A minibinder against a GAF domain-containing protein

The surface that this binder covers is a mostly helical patch on a GAF domain-containing protein from Pseudomonadota. Two stretches of the target, far apart in sequence, come together there and present a mixture of nonpolar, polar and charged side chains. The binder has 63 residues and meets the patch with its first two helices and the loop between them.

Target sequence: MHVAATPDNEAARLAALYELLILDTPPEERFDRIAQFAAAEFDMPIVLVTLVDADRQWFKARVGMPVCETGRDVSFCAHAILRDEIMVVDDALHDPRFADNPLVTGAPHIRFYAGAPLALPSGPRLGSLCLIDRRPRTLDAVELAILGTLRDLALMELTNTVEHADG

Starting binder sequence: MSERERRALKLIMGVIKKADIGFATQEKAEELLDRVAREYREVPGIEDKVEEAKRIVEEIARR

Folding the sequences together gives this model.
């Protein structure tokens, strides 16, 4: 198992995350409806809006995941936040970063992962909107574009948390 | 109907639904529909299906 590198801007990234006051808050429909839409449209059993904290990943929205957080060392999203591009793992058993990961070899038995980073306009990548399946998958260019638009909606909800009224 | 054709139709319906529930603006929805036409250009009648979807999206935006 490869533990993800620490982002170069980690202190600034964590400060931006904590400033949102989002961690450990109750589930909210504005995030849940995005995750539910993605699960239906991509036929994915698991969809998460994930925030990567200092030592954990925490799920603001979750479809098909019985827990609300895990340790950061096992996180696929901790790898996804290292770059701007959507990270796609077609089959985790064939990826040297993840083949022996506890989330692959044990429950939930991840095989497919696609994570679109939640990058603030200022730069820090706080987490990802991710799609997970227990079987290998691929995404075409249209599916990647659609995932990106759903990630942009989730990011808008994160950054607009204090001004949700009529606008 | 081929697997590619079925997949294209599902993506088109998904884009219409995004517009309908406010997850996409008319402009973004039309951009996604154009991407479907390009990615699935071998599917018979794909441009006509995309054009019909754009009319539906325009109707939704006028509501």
């Amino acid at each position: 198992m490869h533990v993800a590198a620490t982002p170069d801007n980690e202190a600034a990234r964590l400060a931006a995350l904590y400033e949102l006051l989002i961690l450990d808050t109750p589930p909210e429909e504005r995030f849940d409806r995005i995750a539910q839409f993605a699960a239906a449209e991509f036929d994915m059993p698991i969809v998460l809006v994930t925030l990567v904290d200092a030592d954990r990943q925490w799920f603001k929205a979750r479809v098909g995941m019985p827990v609300c957080e895990t340790g950061r060392d096992v996180s696929f999203c901790a790898h996804a936040i290292l770059r701007d591009e959507i990270m796609v793992v077609d089959d985790a058993l064939h990826d040297p970063r993840f083949a022996d990961n506890p989330l692959v070899t044990g429950a939930p038995h991840i095989r497919f992962y696609a994570g679109a980073p939640l990058a603030l306009p200022s730069g820090p990548r706080l987490g990802s909107l991710c799609l997970i399946d227990r079987r290998p998958r691929t995404l075409d260019a249209v599916e990647l574009a659609i995932l990106g638009t759903l990630r942009d909606l989730a990011l808008m909800e994160l950054t607009n948390t204090v001004e949700h009224a009529d606008g | 109907m081929s697997e590619r054709e079925r997949r294209a139709l599902k993506l088109i319906m998904g884009v219409i639904k995004k517009a309908d529930i406010g997850f996409a603006t008319q402009e973004k929805a039309e951009e996604l529909l154009d991407r479907v036409a390009r990615e699935y250009r071998e599917v018979p009648g794909i441009e006509d299906k995309v054009e019909e979807a754009k009319r539906i999206v325009e109707e939704i935006a006028r509501r």

Every structure described here, and every gain, loss or lack of change in binding, is computed rather than measured. Each candidate makes one substitution in the working design, the best binder so far, and is compared with it.

The first candidate is L32V. In the binder's second helix, L32 rests against the target's A145, I146 and T149. Our calculations indicate that L32V strongly disfavors complex formation. The variant cannot be placed reliably on the target, so there are no new contacts to describe. Valine is nonpolar too, but it is shorter and less suited to a helix, and it probably cannot fill the space that leucine does.

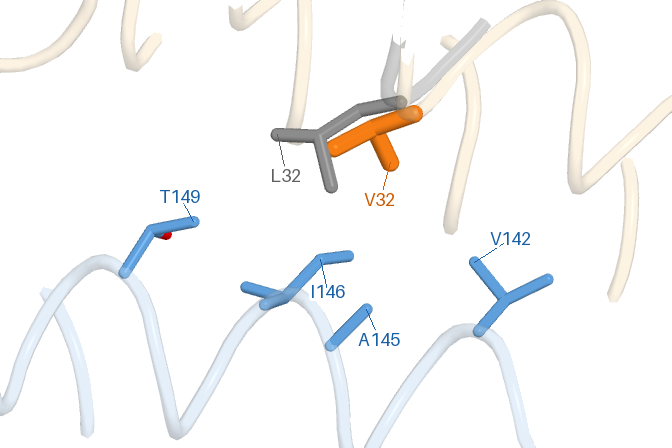
L32V beside target V142, A145, I146 and T149, with the old side chain in gray, the new one in orange and target residues in blue. Each close-up shows one of several predicted models, with close polar atoms joined by dashes; only those that persist from model to model count as bonds in the text.

G14T adds a side chain in the first helix, where glycine only grazes the target's F37 and E41. The binder's predicted grip tightens. T14 lies against both residues and forms a hydrogen bond with E41. Elsewhere, binder K17 gains a salt bridge to target E41, while binder E39 and Y40 lose their packing against target D140. Threonine probably helps by filling a gap with both nonpolar surface and a hydroxyl. G14T enters the working design.

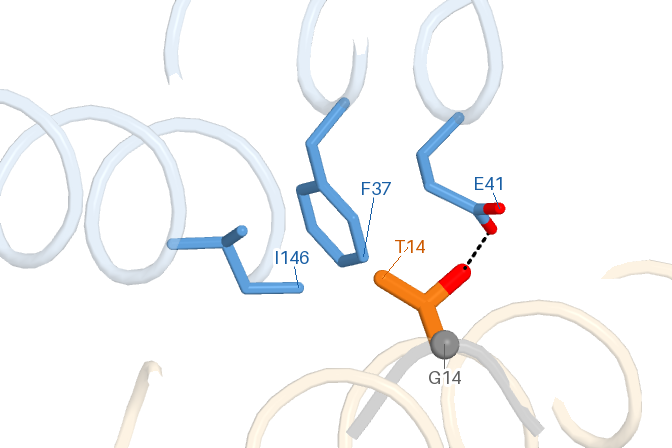
G14T with target F37, E41 and I146.

R7K exchanges one positive residue for another in the first helix, where R7 forms salt bridges with the target's D140 and E143. Applied to this binder, it is predicted to benefit binding. K7 keeps both bridges and also packs against E143, so the shorter side chain may sit more closely on this acidic spot. The working design now carries R7K/G14T.

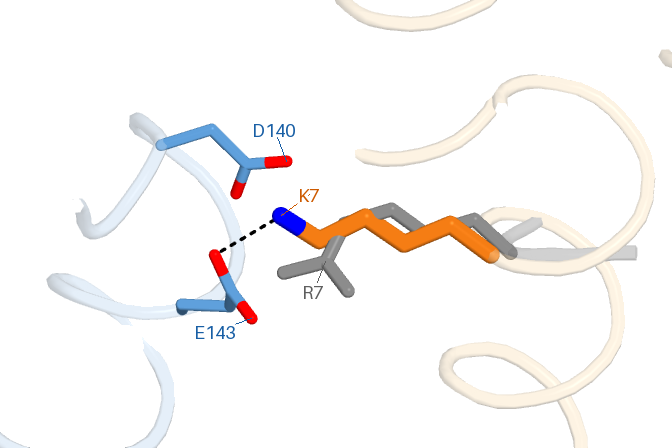
R7K with target D140 and E143.

E39R reverses a charge in the second helix. E39 touches the target's D140 and V142, which puts two negative groups close together. The calculations indicate that the substitution strongly disfavors the complex. R39 keeps the contact with V142 but makes no salt bridge to D140. Binder K7 also loses its bridge to target D140, and binder K17 comes off target F37. The extra positive charge may disturb the arrangement around K7. An apparent repulsion has to be judged together with its neighbors, and E39 stays.

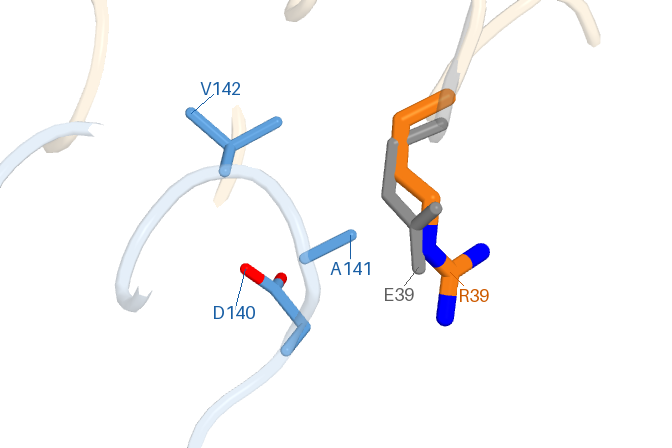
E39R with target D140, A141 and V142.

F23N takes us to the binder's loop, where F23 nestles among the target's R33, I34, F37 and L153. With this change, the modelled grip loosens greatly, and no dependable bound arrangement emerges. A small polar amide is probably a poor replacement for an aromatic ring in these largely nonpolar surroundings.

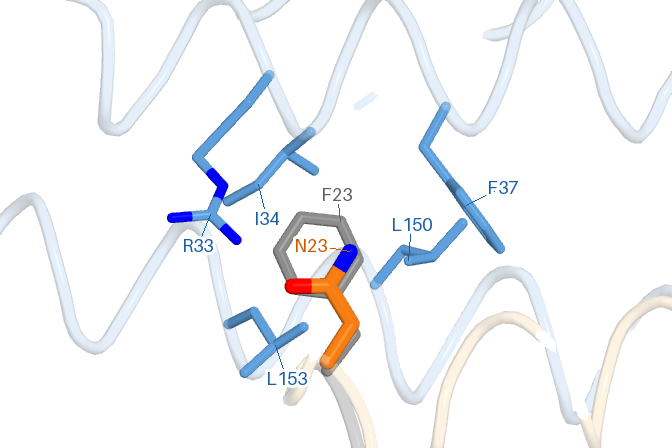
F23N, laid onto the working design's pose, with target R33, I34, F37, L150 and L153.

Next is L11I, in the first helix. In the working design, L11 contacts the target's V142 and E143. This substitution is predicted to be detrimental to binding. I11 still touches E143 but no longer reaches V142. The two side chains have the same atoms, but isoleucine branches nearer the backbone, so shape is the likely cause. Leucine is retained.

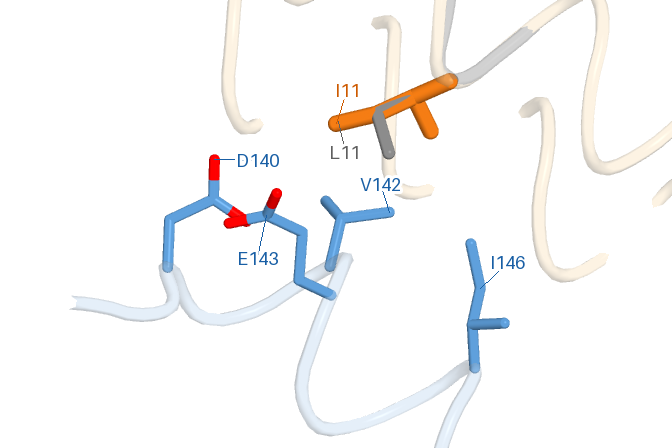
L11I with target D140, V142, E143 and I146.

T14R replaces the threonine that now lies against the target's F37, E41 and I146 and forms a hydrogen bond with E41. By our calculations, it makes complex formation much less favorable. The binder's position on the target becomes uncertain. Although arginine could in principle pair with the nearby glutamate, it is probably too bulky for a site this close to the target.

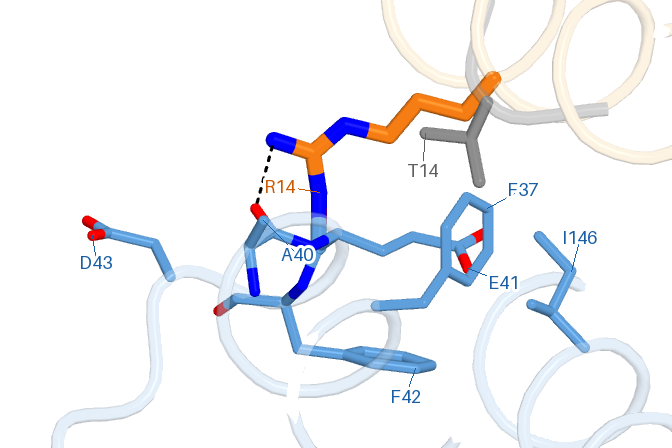
T14R with target F37, A40, E41, F42, D43 and I146.

T25L alters a binder loop residue that has no consistent contact with the target. The predicted hold becomes much weaker. L25 finds no regular partner either, while binder K7 loses its salt bridge to target D140 and binder I21 loses a backbone hydrogen bond to target R33. Direct contacts at position 25 do not explain the result. Threonine may help set the shape of the loop, and with it the placement of other residues.

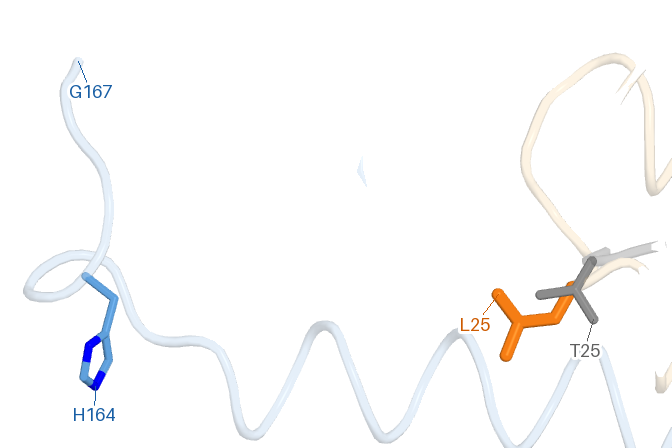
T25L with target H164 and G167.

F23Y adds a hydroxyl to the binder ring that touches the target's R33, I34, F37 and L153. It is predicted to be highly detrimental to binding. Y23 forms a hydrogen bond with the backbone of R33 and still packs against R33, F37 and L153, but it loses I34. The backbone hydrogen bond between binder I21 and target R33 also disappears. Accommodating the hydroxyl probably shifts the ring and the loop, at a cost that the new bond does not repay.

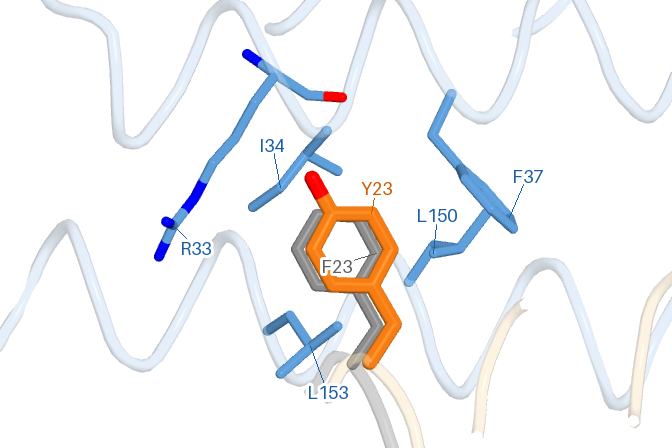
F23Y with target R33, I34, F37, L150 and L153.

L32G removes the side chain that rests on the target's A145, I146 and T149. The calculations show complex formation to be strongly disfavored. G32 makes no lasting contact, and a new contact between binder R35 and target V142 does not compensate. As with valine, lost nonpolar packing is the likely reason, and glycine may also destabilize the helix.

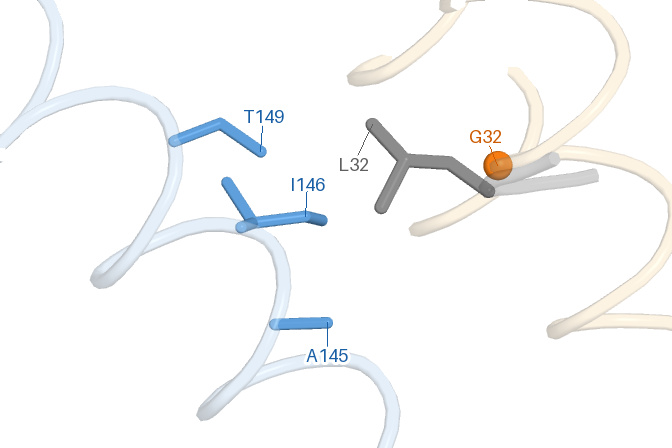
L32G with target A145, I146 and T149.

K17M changes a lysine in the first helix that lies along the target's F37 and forms a salt bridge with its E41. The binder's computed grip loosens sharply. M17 preserves the contact with F37 but has no charge to offer E41. This suggests that lysine does two jobs here, packing with its carbon chain and pairing with its charged tip, and that packing alone is not enough.

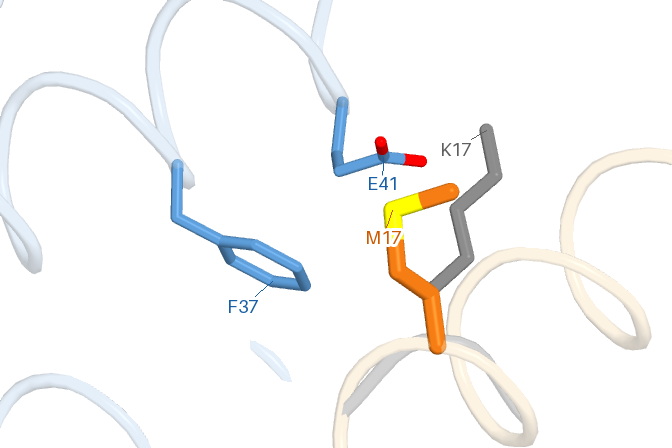
K17M with target F37 and E41.

T14S takes a methyl group from the threonine that packs against the target's F37, E41 and I146 and forms a hydrogen bond with E41. In this binder, the substitution is expected to harm binding greatly. S14 keeps the hydrogen bond but loses the packing, and binder I21 loses its backbone hydrogen bond to target R33. Taken with glycine and arginine, serine suggests that the site needs a compact side chain with enough nonpolar bulk to close the gap.

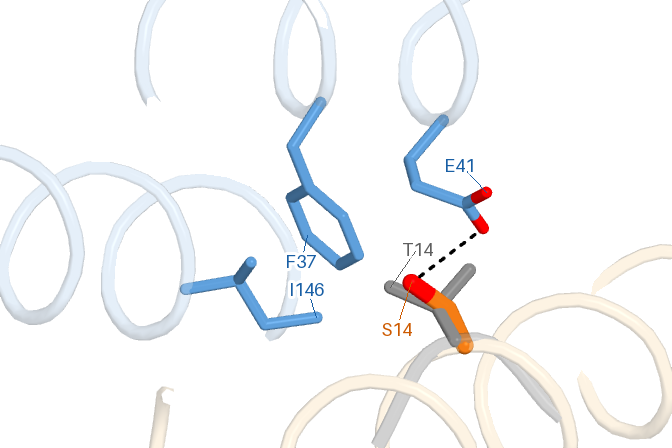
T14S with target F37, E41 and I146.

F23A cuts back to a methyl group the side chain that sits among the target's R33, I34, F37 and L153. Our calculations indicate that it strongly disfavors association, and they give no trustworthy placement of the binder. Alanine adds no polar group, so the missing ring itself appears to matter. Of the residues tried here, only phenylalanine is both large and wholly nonpolar.

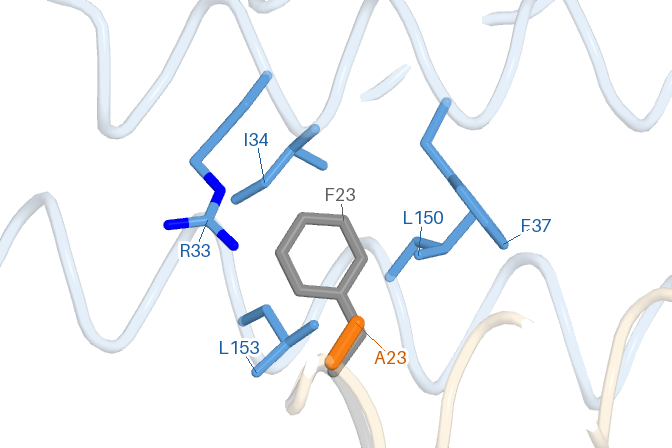
F23A, laid onto the working design's pose, with target R33, I34, F37, L150 and L153.

L32K puts a long, charged side chain where leucine meets the target's A145, I146 and T149. The predicted grip is thereby greatly loosened, with no well-defined complex to inspect. Lysine has the length that valine and glycine lack, but it would probably bring an unpaired charge onto a mostly nonpolar surface. Leucine remains in the working design.

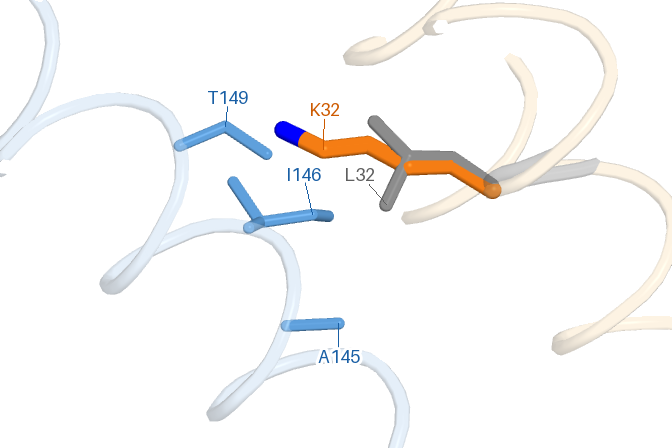
L32K, laid onto the working design's pose, with target A145, I146 and T149.

Q26L falls at the start of the second helix, where Q26 has no regular partner on the target. It is predicted to be roughly neutral for binding. L26 likewise stays clear of the target, so this position probably faces away from the interface and can accept either residue. The substitution is not carried forward.

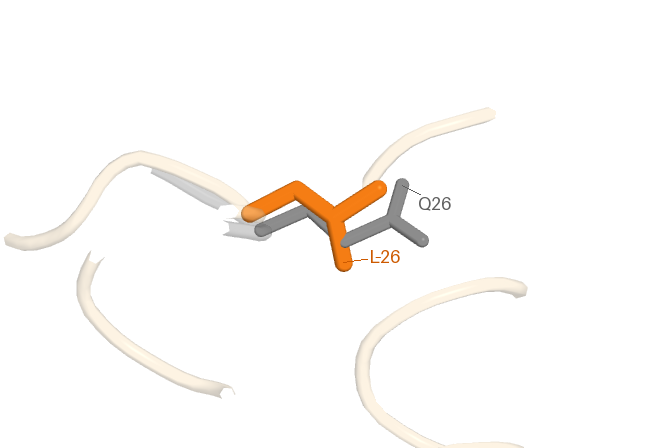
Q26L, with no target residue close enough to be drawn.

V36M lengthens a side chain in the second helix, where V36 sits against the target's V142. The calculations indicate that it strongly disfavors the complex. M36 still touches V142, and binder Y40 now packs there too, so these contacts do not account for the loss. Methionine may be too long for the available space and may push its neighbors out of position.

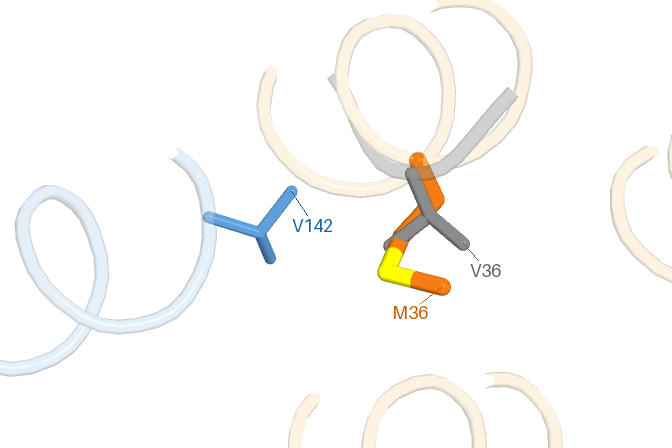
V36M with target V142.

T25V swaps a hydroxyl for a methyl on the loop threonine, which makes no persistent target contact. The modelled grip becomes far looser, and the bound position is left unresolved. Contacts again offer no explanation. Valine has nearly the shape of threonine, however, and both valine and leucine lack its hydroxyl. That group may cap the second helix by hydrogen bonding to the backbone of its first turn, a common role for threonine just before a helix.

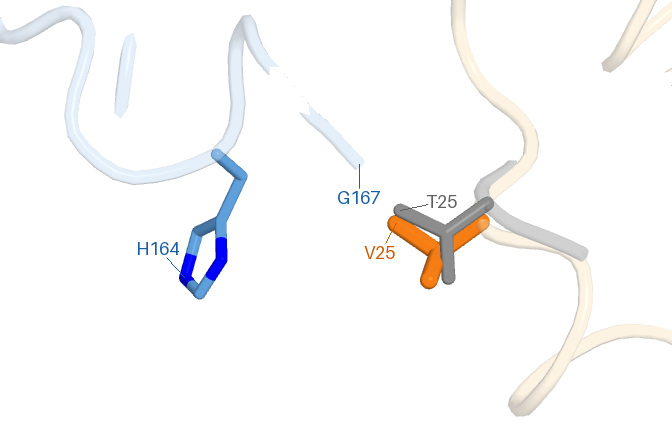
T25V, laid onto the working design's pose, with target H164 and G167.

K18M changes a lysine in the first helix that touches the target's F37 and forms a hydrogen bond with its T149. It is predicted to be highly beneficial for binding. M18 gives up the hydrogen bond and packs among target F37, I146, T149 and L150. Binder F23 also gains contact with target L150, while binder L32 comes off target T149. Methionine probably fills this largely nonpolar space without the cost of burying a charge. K18M joins the working design.

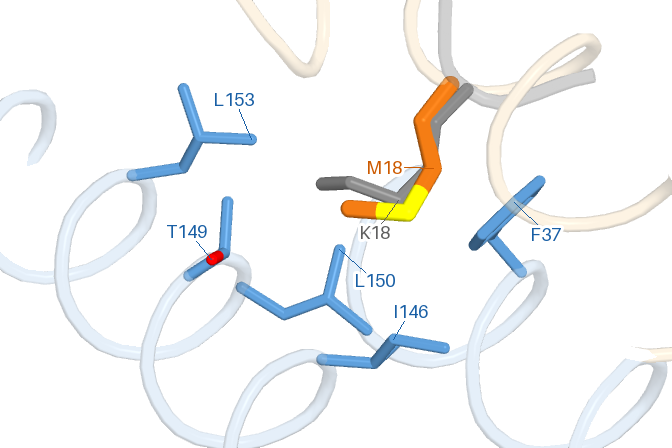
K18M with target F37, I146, T149, L150 and L153.

K10R replaces a lysine in the first helix that forms a hydrogen bond with the backbone of the target's E41. Our calculations indicate that it is about neutral toward complex formation. R10 has no consistent target contact, which suggests that the lost bond contributes little. K10 is kept.

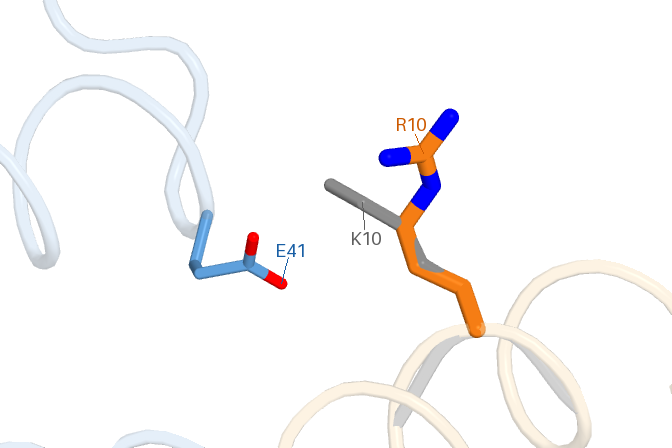
K10R with target E41.

The best design of the series carries R7K/G14T/K18M. It is predicted to bind far better than the starting binder, and its interface is modelled with confidence.

Final binder sequence: MSERERKALKLIMTVIKMADIGFATQEKAEELLDRVAREYREVPGIEDKVEEAKRIVEEIARR

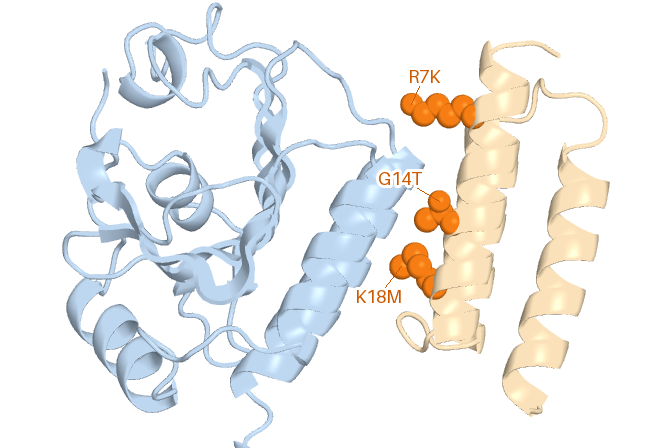
The final complex, with the target in pale blue, the binder in pale orange and the side chains of R7K/G14T/K18M as orange spheres.

The predictions favor a binder that closely fills the nonpolar surface around the target's F37, I146 and L150. On the binder, that means phenylalanine at 23, a long uncharged methionine at 18, leucine at 32, and a compact threonine at 14 that both packs and forms a hydrogen bond. Binder L11 and V36 extend the cover to target V142. At the edges, the predictions favor lysines paired with acids, with binder K7 on target D140 and E143, and binder K17 on target E41.

They argue against shrinking binder positions 14, 23 or 32, adding polar groups at 23, placing a positive charge at 18, 32 or 39, and putting long side chains at 14 or 36. They also favor keeping the binder's T25, which may shape the loop even though it has no regular partner on the target.